# Nanobody variants against a DNA ligase BRCT domain

The target was the BRCT domain of DNA ligase from Flavobacterium psychrophilum. Its site combined helical surfaces with neighbouring loops, including the start of the chain.

Target sequence: VVSNKLLGKIFVVSGVFEIYSRDELKKAIEDNGGKVGSSISAKTNYVIAGQNMGPAKLEKANQLKVSIISESDFSALLTS

Starting nanobody (VHH, 119 residues): QVQLQESGGGLVQAGGSLRLSCAASGFTFSNGTMGWYRQAPGKEREFVAAININGFTLYADSVKGRFTISRDNAKNTVYLQMNSLKPEDTAVYYCAAMALQRGKFRGYWGQGTQVTVSS

Computed backbone of the complex, before any changes:
């Protein structure tokens, strides 16, 4: 791991994005020490939400009070 | 090593225009997504604009129609044309990049340039 900026952070990537592909976002997470989860849980720190994120995932993130961020919000995490 | 150097900030009257530039080095510029963020005193850093390697752009709602991001890959430079400036646009503006560095995605900030819009 070259960078630890996201160490200890668990992300779920959901939806379609304008600037990045889903694979680019997942690679950026992993390259910086983060983990990509397959489903939203109480351990999830962030959902990176694009267009067409399904209503079930949105509802679950809200119920579990998981932070929902955009692709531009995610970029800011890597650049701080 | 990656470096991002902003320029073009300054003091301008409301309704005026400025063009910010960000010169990039230390990565293959054409493979990087470039963007601008800003931070006013006492406020959270906010997204302004981004442009990806294919030229697709994204703008914050607050600047849409007034600001234009562009890139010149021959000069390794990204620009932010800011028109119809308002006092609310006063902030330090940061150039940002998300790019591959030795096969790994990395994020970078510049040092920032102050933009002050007087009423």
């Amino acid at each position: 791991v070259v960078s630890n900026k996201l160490l200890g952070k668990i992300f779920v990537v959901s939806g379609v994005f304008e600037i990045y592909s889903r694979d680019e976002l997942k690679k950026a997470i992993e390259d910086n020490g983060g983990k990509v989860g397959s489903s939203i849980s109480a351990k999830t720190n962030y959902v990176i939400a694009g267009q067409n994120m399904g209503p079930a995932k949105l509802e679950k993130a809200n119920q579990l009070k998981v932070s929902i961020i955009s692709e531009s919000d995610f970029s800011a995490l890597l650049t701080s | 090593q990656v470096q991002l150097q902003e320029s073009g900030g300054g003091l301008v009257q409301a309704g005026g225009s400025l063009r910010l530039s960000c010169a990039a080095s230390g990565f293959t510029f054409s493979n990087g997504t470039m963007g601008w963020y800003r931070q006013a005193p006492g406020k959270e850093r906010e997204f302004v604009a981004a442009i990806n390697i294919n030229g697709f752009t994204l703008y914050a709602d607050s600047v849409k129609g007034r600001f234009t991001i562009s890139r010149d890959n021959a000069k390794n430079t990204v620009y932010l044309q800011m028109n119809s400036l308002k006092p609310e646009d006063t902030a330090v503006y940061y150039c940002a990049a998300m790019a591959l560095q030795r096969g790994k995605f990395r994020g970078y900030w510049g040092q920032g340039t102050q933009v002050t819009v007087s009423s």

All structures and effects described here were computed, not measured. Numbering runs sequentially along each chain and follows no antibody scheme.

At the start, binder T33, N52 and L58 gathered around target I19. Binder framework residues Y37, F47 and W109 lay along the target helix bearing S72, A76 and T79, while CDR3 covered target K27, A28, D31 and N32. Each mutant carried replacements in the binder and was compared with the working design, the best one up to that point.

## 1. N52Y and Y108L

With N52Y and Y108L, predicted binding was far weaker. Binder N52 in CDR2 had rested against target I19 and hydrogen-bonded to its backbone, whereas Y108 in CDR3 only grazed target T79. The mutant could not be placed reliably. Losing the hydrogen bond is a plausible cause, but the pair was not separated.

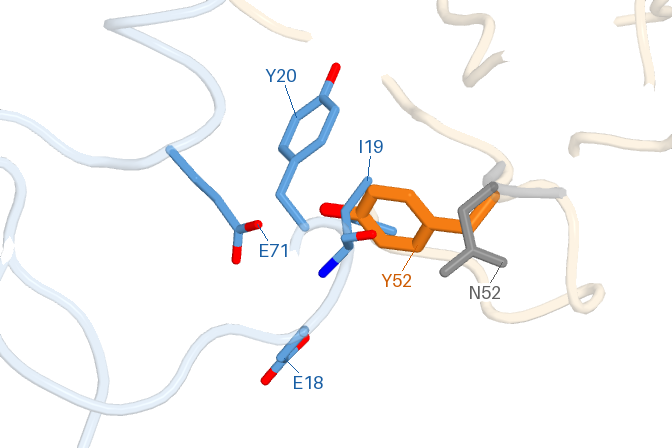
N52Y laid onto the earlier design's pose, with the old side chain gray, the new one orange and target E18, I19, Y20 and E71 blue. Dashes in these pictures mark polar contacts in a single prediction; the discussion ignores those that don't recur across predictions.

## 2. T33R and Y108N

Combining T33R with Y108N made predicted binding much weaker and left the binding arrangement uncertain. Binder T33 in CDR1 had sat against target I19 and Y20. A long, charged arginine may fit poorly beside those largely nonpolar side chains, though removing the ring at 108 could also have mattered.

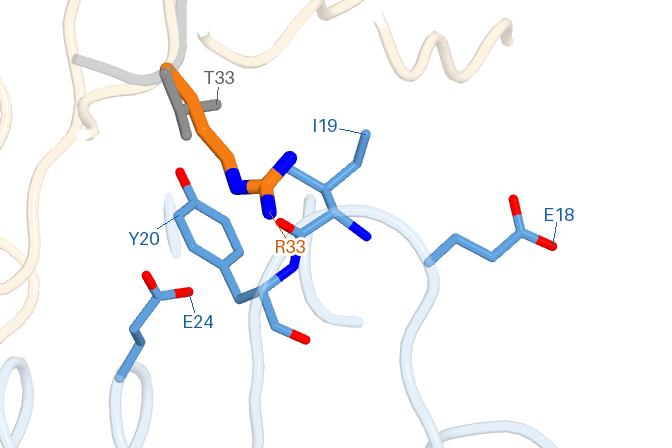
T33R overlaid on the earlier design's pose, beside target E18, I19, Y20 and E24.

## 3. L58I and A96S

L58I with A96S gave far weaker predicted binding. Binder L58 in CDR2 had leaned on target I19, and A96 in CDR3 had just reached target T79. Isoleucine branches closer to the backbone and serine adds a hydroxyl, but no dependable structure emerged to show why such modest changes cost so much.

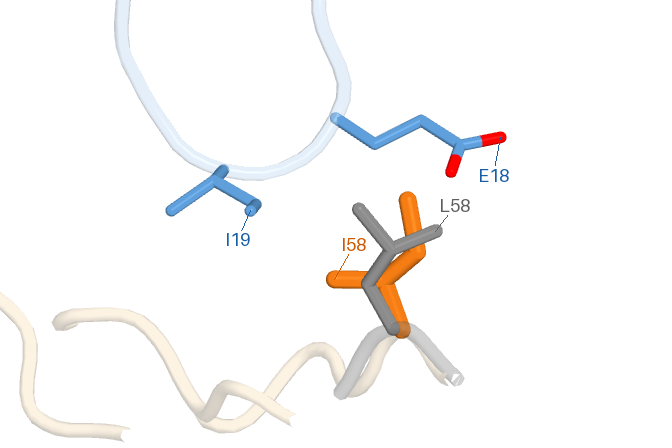
L58I with target E18 and I19.

## 4. Y108R

Y108R alone weakened predicted binding. The binder tyrosine's faint contact with target T79 hardly explains this, and the mutant's placement was unreliable. The ring may have helped support CDR3 itself.

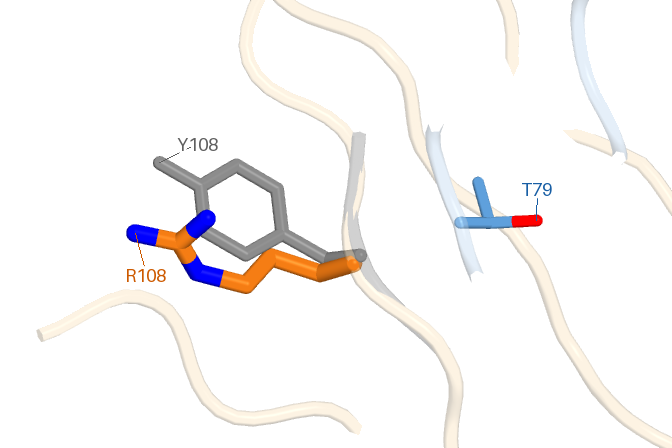
Y108R superimposed on the earlier design's pose, near target T79.

## 5. F105L and R106L

After the CDR3 replacements F105L and R106L, predicted binding was much weaker. Binder F105 had lain against target E24, K27 and A28, with its backbone hydrogen-bonded to D31 and N32. Binder R106 had contacted target V2 and S3. Leucine may not fill the space of the aromatic ring, but with two changes and no trustworthy structure, that remained a guess.

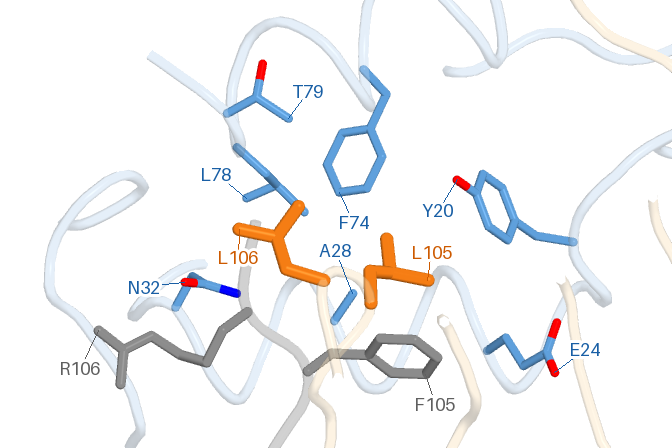
F105L and R106L, with target residues including Y20, E24, A28, N32 and L78.

## 6. F56I and R106L

F56I together with R106L made predicted binding stronger, and both entered the working design. Binder position 56 in CDR2 skimmed target E18 and I19 before and after. Binder L106 met target V1 where arginine had met V2 and S3, and binder K104 lost its contact with V2. Leucine may suit that nonpolar chain end, although neither replacement was tested alone. The result also pointed to F105L as the likelier problem in mutant 5.

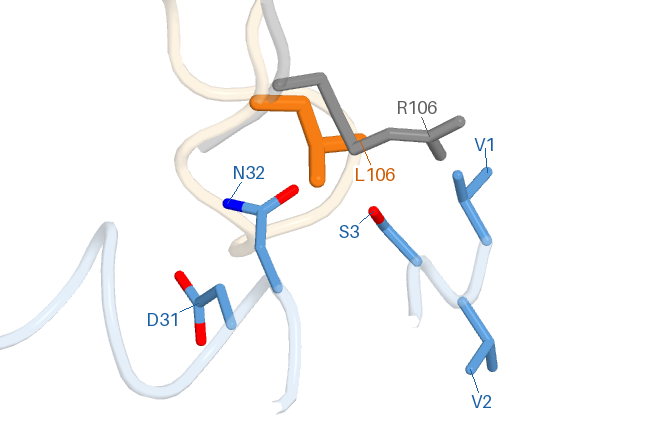
R106L beside target V1, V2, S3, D31 and N32.

## 7. L106Y

L106Y led to weaker predicted binding. The tyrosine rested on target V2 instead of V1, and elsewhere binder M98 lost contact with target S75. The larger ring may have shifted how CDR3 sat.

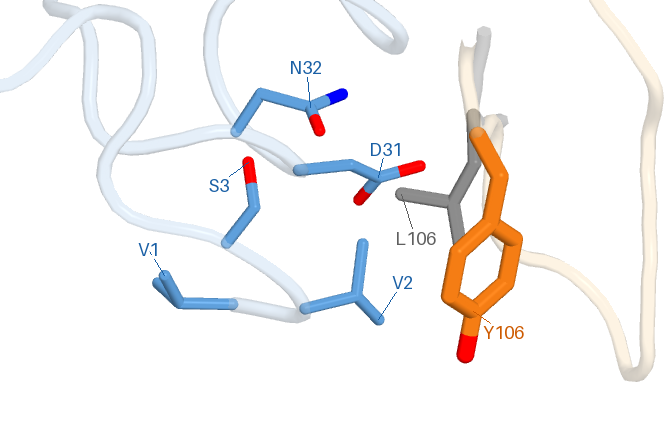
L106Y with target V1, V2, S3, D31 and N32.

## 8. K104R and F105L

For K104R with F105L, predicted binding was far weaker, and no convincing complex emerged. Binder K104 had touched target D31, while F105 had fitted among target Y20, E24, K27 and A28. Both mutants containing F105L had now suffered large losses, suggesting a need for the ring, although each carried a second replacement.

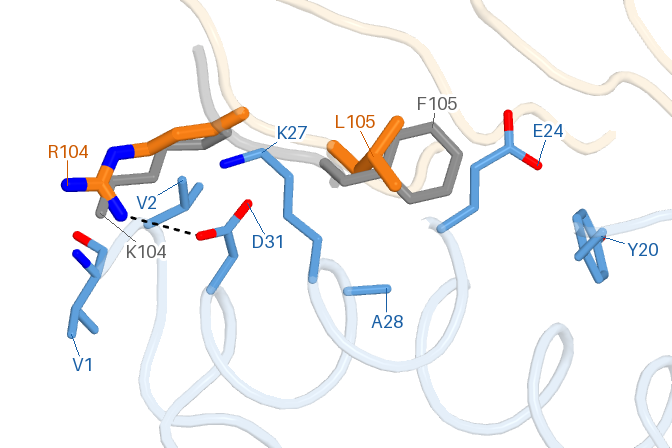
F105L and K104R, with target residues including Y20, E24, K27, A28 and D31.

## 9. L106F

L106F left predicted binding much weaker. Binder L106 had contacted target V1, and the phenylalanine mutant had no reliable placement. Together with L106Y, this suggested that aromatic bulk suited the position poorly, without explaining why phenylalanine fared worse.

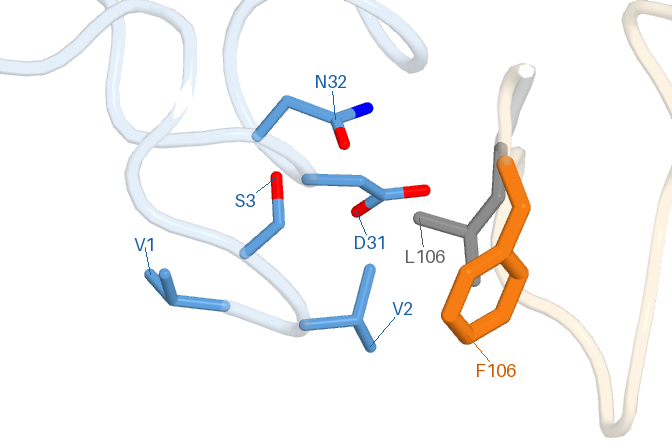
L106F near target V1, V2, S3, D31 and N32.

## 10. A50L

A50L strengthened predicted binding and was carried forward. In CDR2, alanine had touched target I19, whereas leucine reached both I19 and S72, probably filling space between the target's loop and helix. Other contacts shifted: binder M98 exchanged target L78 for T79, binder T33 lost target I19, and binder F105 lost target E24.

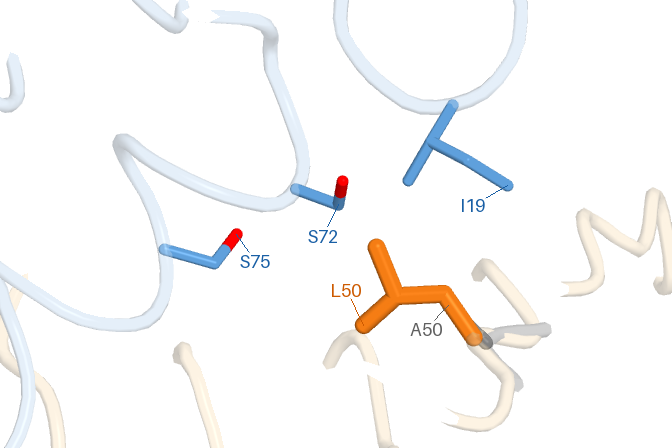
A50L with target I19, S72 and S75.

## 11. M98L and L106G

Pairing M98L with L106G produced weaker predicted binding. Binder M98 in CDR3 had lain against target S75 and T79, but leucine met Y20 instead. Binder L106 had brushed target S3 and N32, and glycine scarcely reached V2. Binder F105 also traded target Y20 for E24 and K27. Methionine's flexible, unbranched chain may reach the helix better, though glycine could equally have loosened the loop.

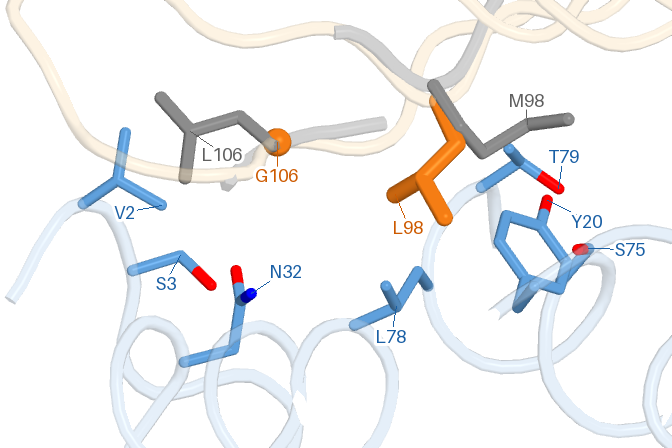
M98L and L106G, with target residues including V2, S3, Y20, S75 and T79.

## 12. L106Y

L106Y, this time in the design carrying A50L, again made predicted binding weaker. Tyrosine settled against target S3, which leucine had only brushed, and binder F105 gained contact with target K27. These gains do not explain the loss, but the outcome matched the earlier aromatic replacements here.

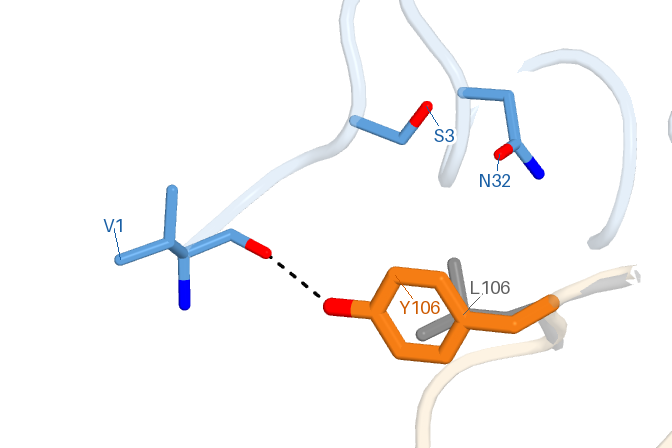
L106Y beside target V1, S3 and N32.

## 13. N52T

With N52T alone, predicted binding became far weaker and the complex was poorly defined. Binder N52 had hydrogen-bonded to the backbone of target I19. Threonine is also polar, but shorter and branched, so the bond probably depended on the reach and geometry of asparagine's amide. The tyrosine in mutant 1 lacked that geometry too.

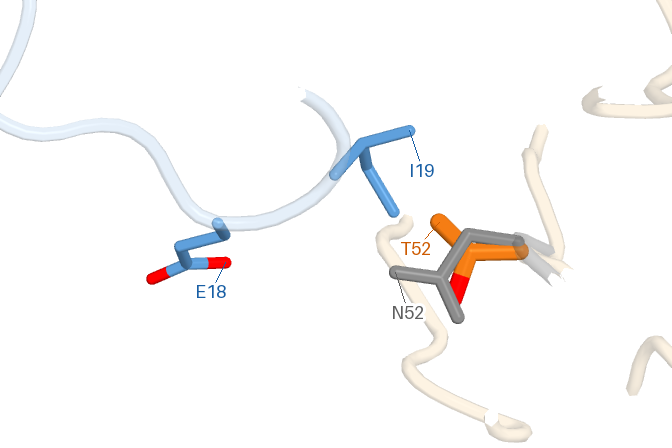
N52T laid onto the earlier design's pose, with target E18 and I19.

## 14. I53S

I53S gave stronger predicted binding and joined the working design. Neither side chain at this CDR2 position made a consistent contact with the target, so the contacts offer no explanation. An indirect effect on the loop carrying binder N52 is possible.

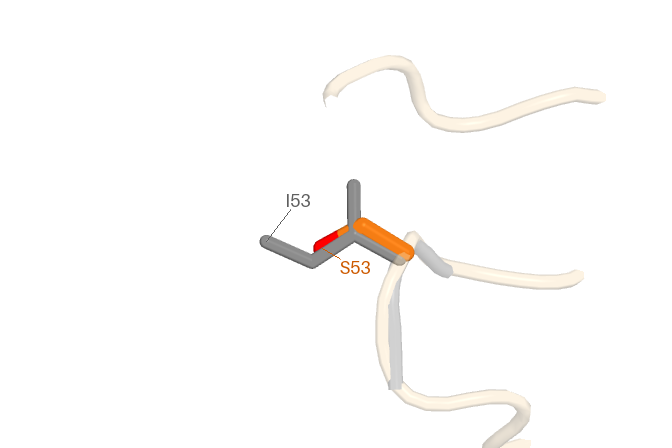
I53S, with no target residue close enough to be drawn.

## 15. K104R and L106I

K104R plus L106I weakened predicted binding. Binder R104 kept lysine's contact with target D31 and added V1 and V2. Binder I106 grazed only target N32, where leucine had also skimmed S3 and D31, and binder F105 swapped target Y20 for E24. That shift resembled mutant 11 and may have mattered, but neither replacement could be singled out.

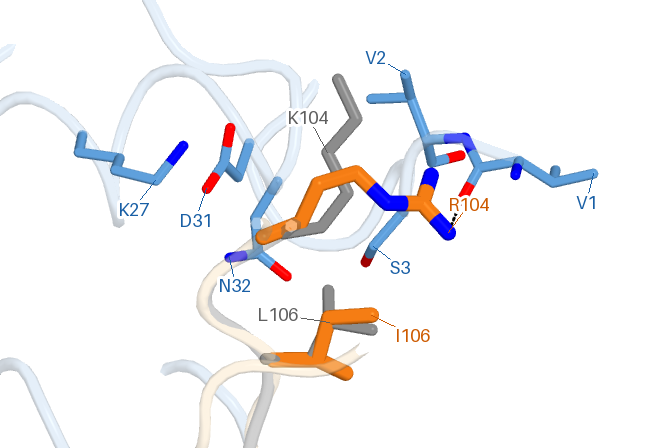
K104R and L106I with target V1, V2, S3, K27, D31 and N32.

## 16. N31R

N31R left predicted binding essentially unchanged and was not kept. This binder CDR1 position had no persistent target contact with either side chain, so the added charge apparently found no partner.

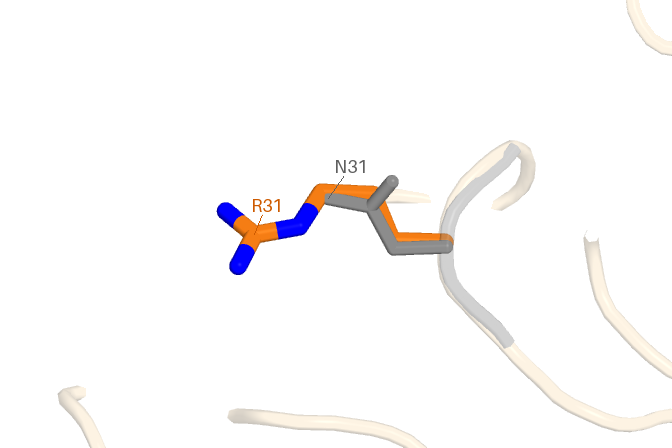
N31R, with no target residue near enough to show.

## 17. L50A and N52D

When L50A was combined with N52D, predicted binding was much weaker, with no dependable placement. Alanine undid the earlier gain from binder L50, which had spanned target I19 and S72. Aspartate resembles asparagine in shape but normally cannot donate a hydrogen bond, which the backbone of target I19 may have required. Both replacements could have contributed.

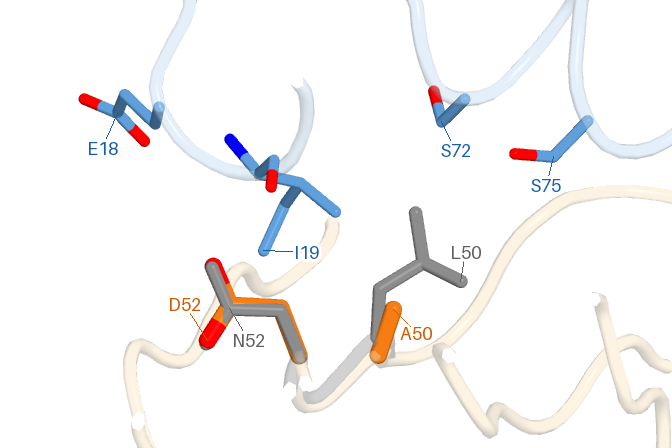
L50A and N52D overlaid on the earlier design's pose, with target E18, I19, S72 and S75.

## 18. L100I and Q101V

The CDR3 replacements L100I and Q101V made predicted binding stronger, and both were retained. Binder I100 rested against target K27, which leucine had hardly reached, while position 101 had no lasting contact either way. Isoleucine may fit better along the lysine's hydrocarbon stretch, but an effect of valine on loop shape could not be excluded.

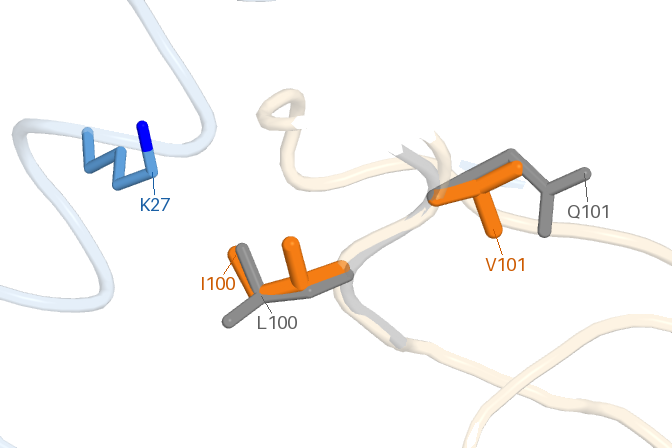
L100I and Q101V with target K27.

## 19. T33V and G107W

T33V with G107W resulted in far weaker predicted binding. Binder V33 kept contact with target Y20 and added I19. The backbone of binder G107 in CDR3 had hydrogen-bonded to target K5, whereas tryptophan lost that bond and lay against S75 and L78.

Elsewhere, binder Y37 left target A76 for contact and a hydrogen bond with S75, binder M98 moved from target S75 to Y20, and binder I100 lost target K27. The bulky tryptophan plausibly forced this rearrangement, although its effect was not isolated.

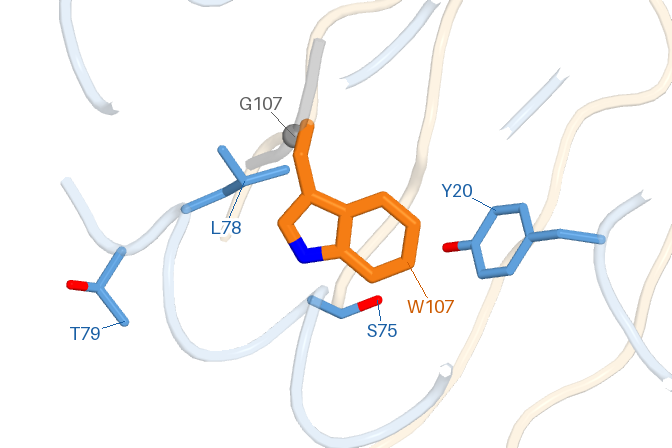
G107W with target Y20, S75, L78 and T79.

## The resulting design

Mutant 18 was the best overall, with far stronger predicted binding than the start. It carried A50L, I53S, F56I, L100I, Q101V and R106L, and its interface was predicted with confidence.

Final sequence: QVQLQESGGGLVQAGGSLRLSCAASGFTFSNGTMGWYRQAPGKEREFVALINSNGITLYADSVKGRFTISRDNAKNTVYLQMNSLKPEDTAVYYCAAMAIVRGKFLGYWGQGTQVTVSS

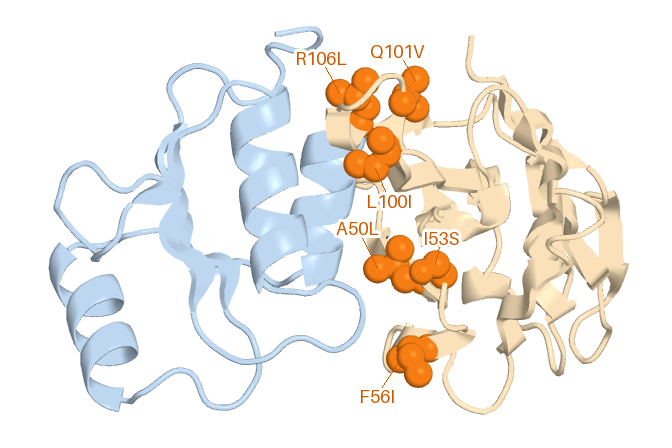
The whole final complex, with the target pale blue, the binder pale orange and side chains that differ from the start as orange spheres.

## What this target wants from a binder

Around target I19, the predictions favored a leucine at binder position 50 that also reached target S72, and an asparagine at 52 bonded to the target backbone. Single replacements supported both, as well as serine over isoleucine at 53, away from direct contact. Binder T33 and L58 completed this patch, though they were changed only in pairs.

In CDR3, the favored design had aromatic F105 among target Y20, K27, A28 and L78, flexible M98 on target S75, and branched I100 on target K27. It also had lysine at 104, leucine at 106 and glycine at 107, although most of this evidence came from paired replacements. Binder Y37, F47 and W109 supplied aromatic contacts along the target helix from S72 to T79, and the backbone of binder G103 bonded to target K27, but none was varied.

The predictions disfavored replacing binder N52, aromatic rings at 106 and arginine at 108. Less certainly, they argued against shrinking F105 or adding bulk at 107. Extra contacts alone were a poor guide, since several mutants gained them while predicted binding grew weaker.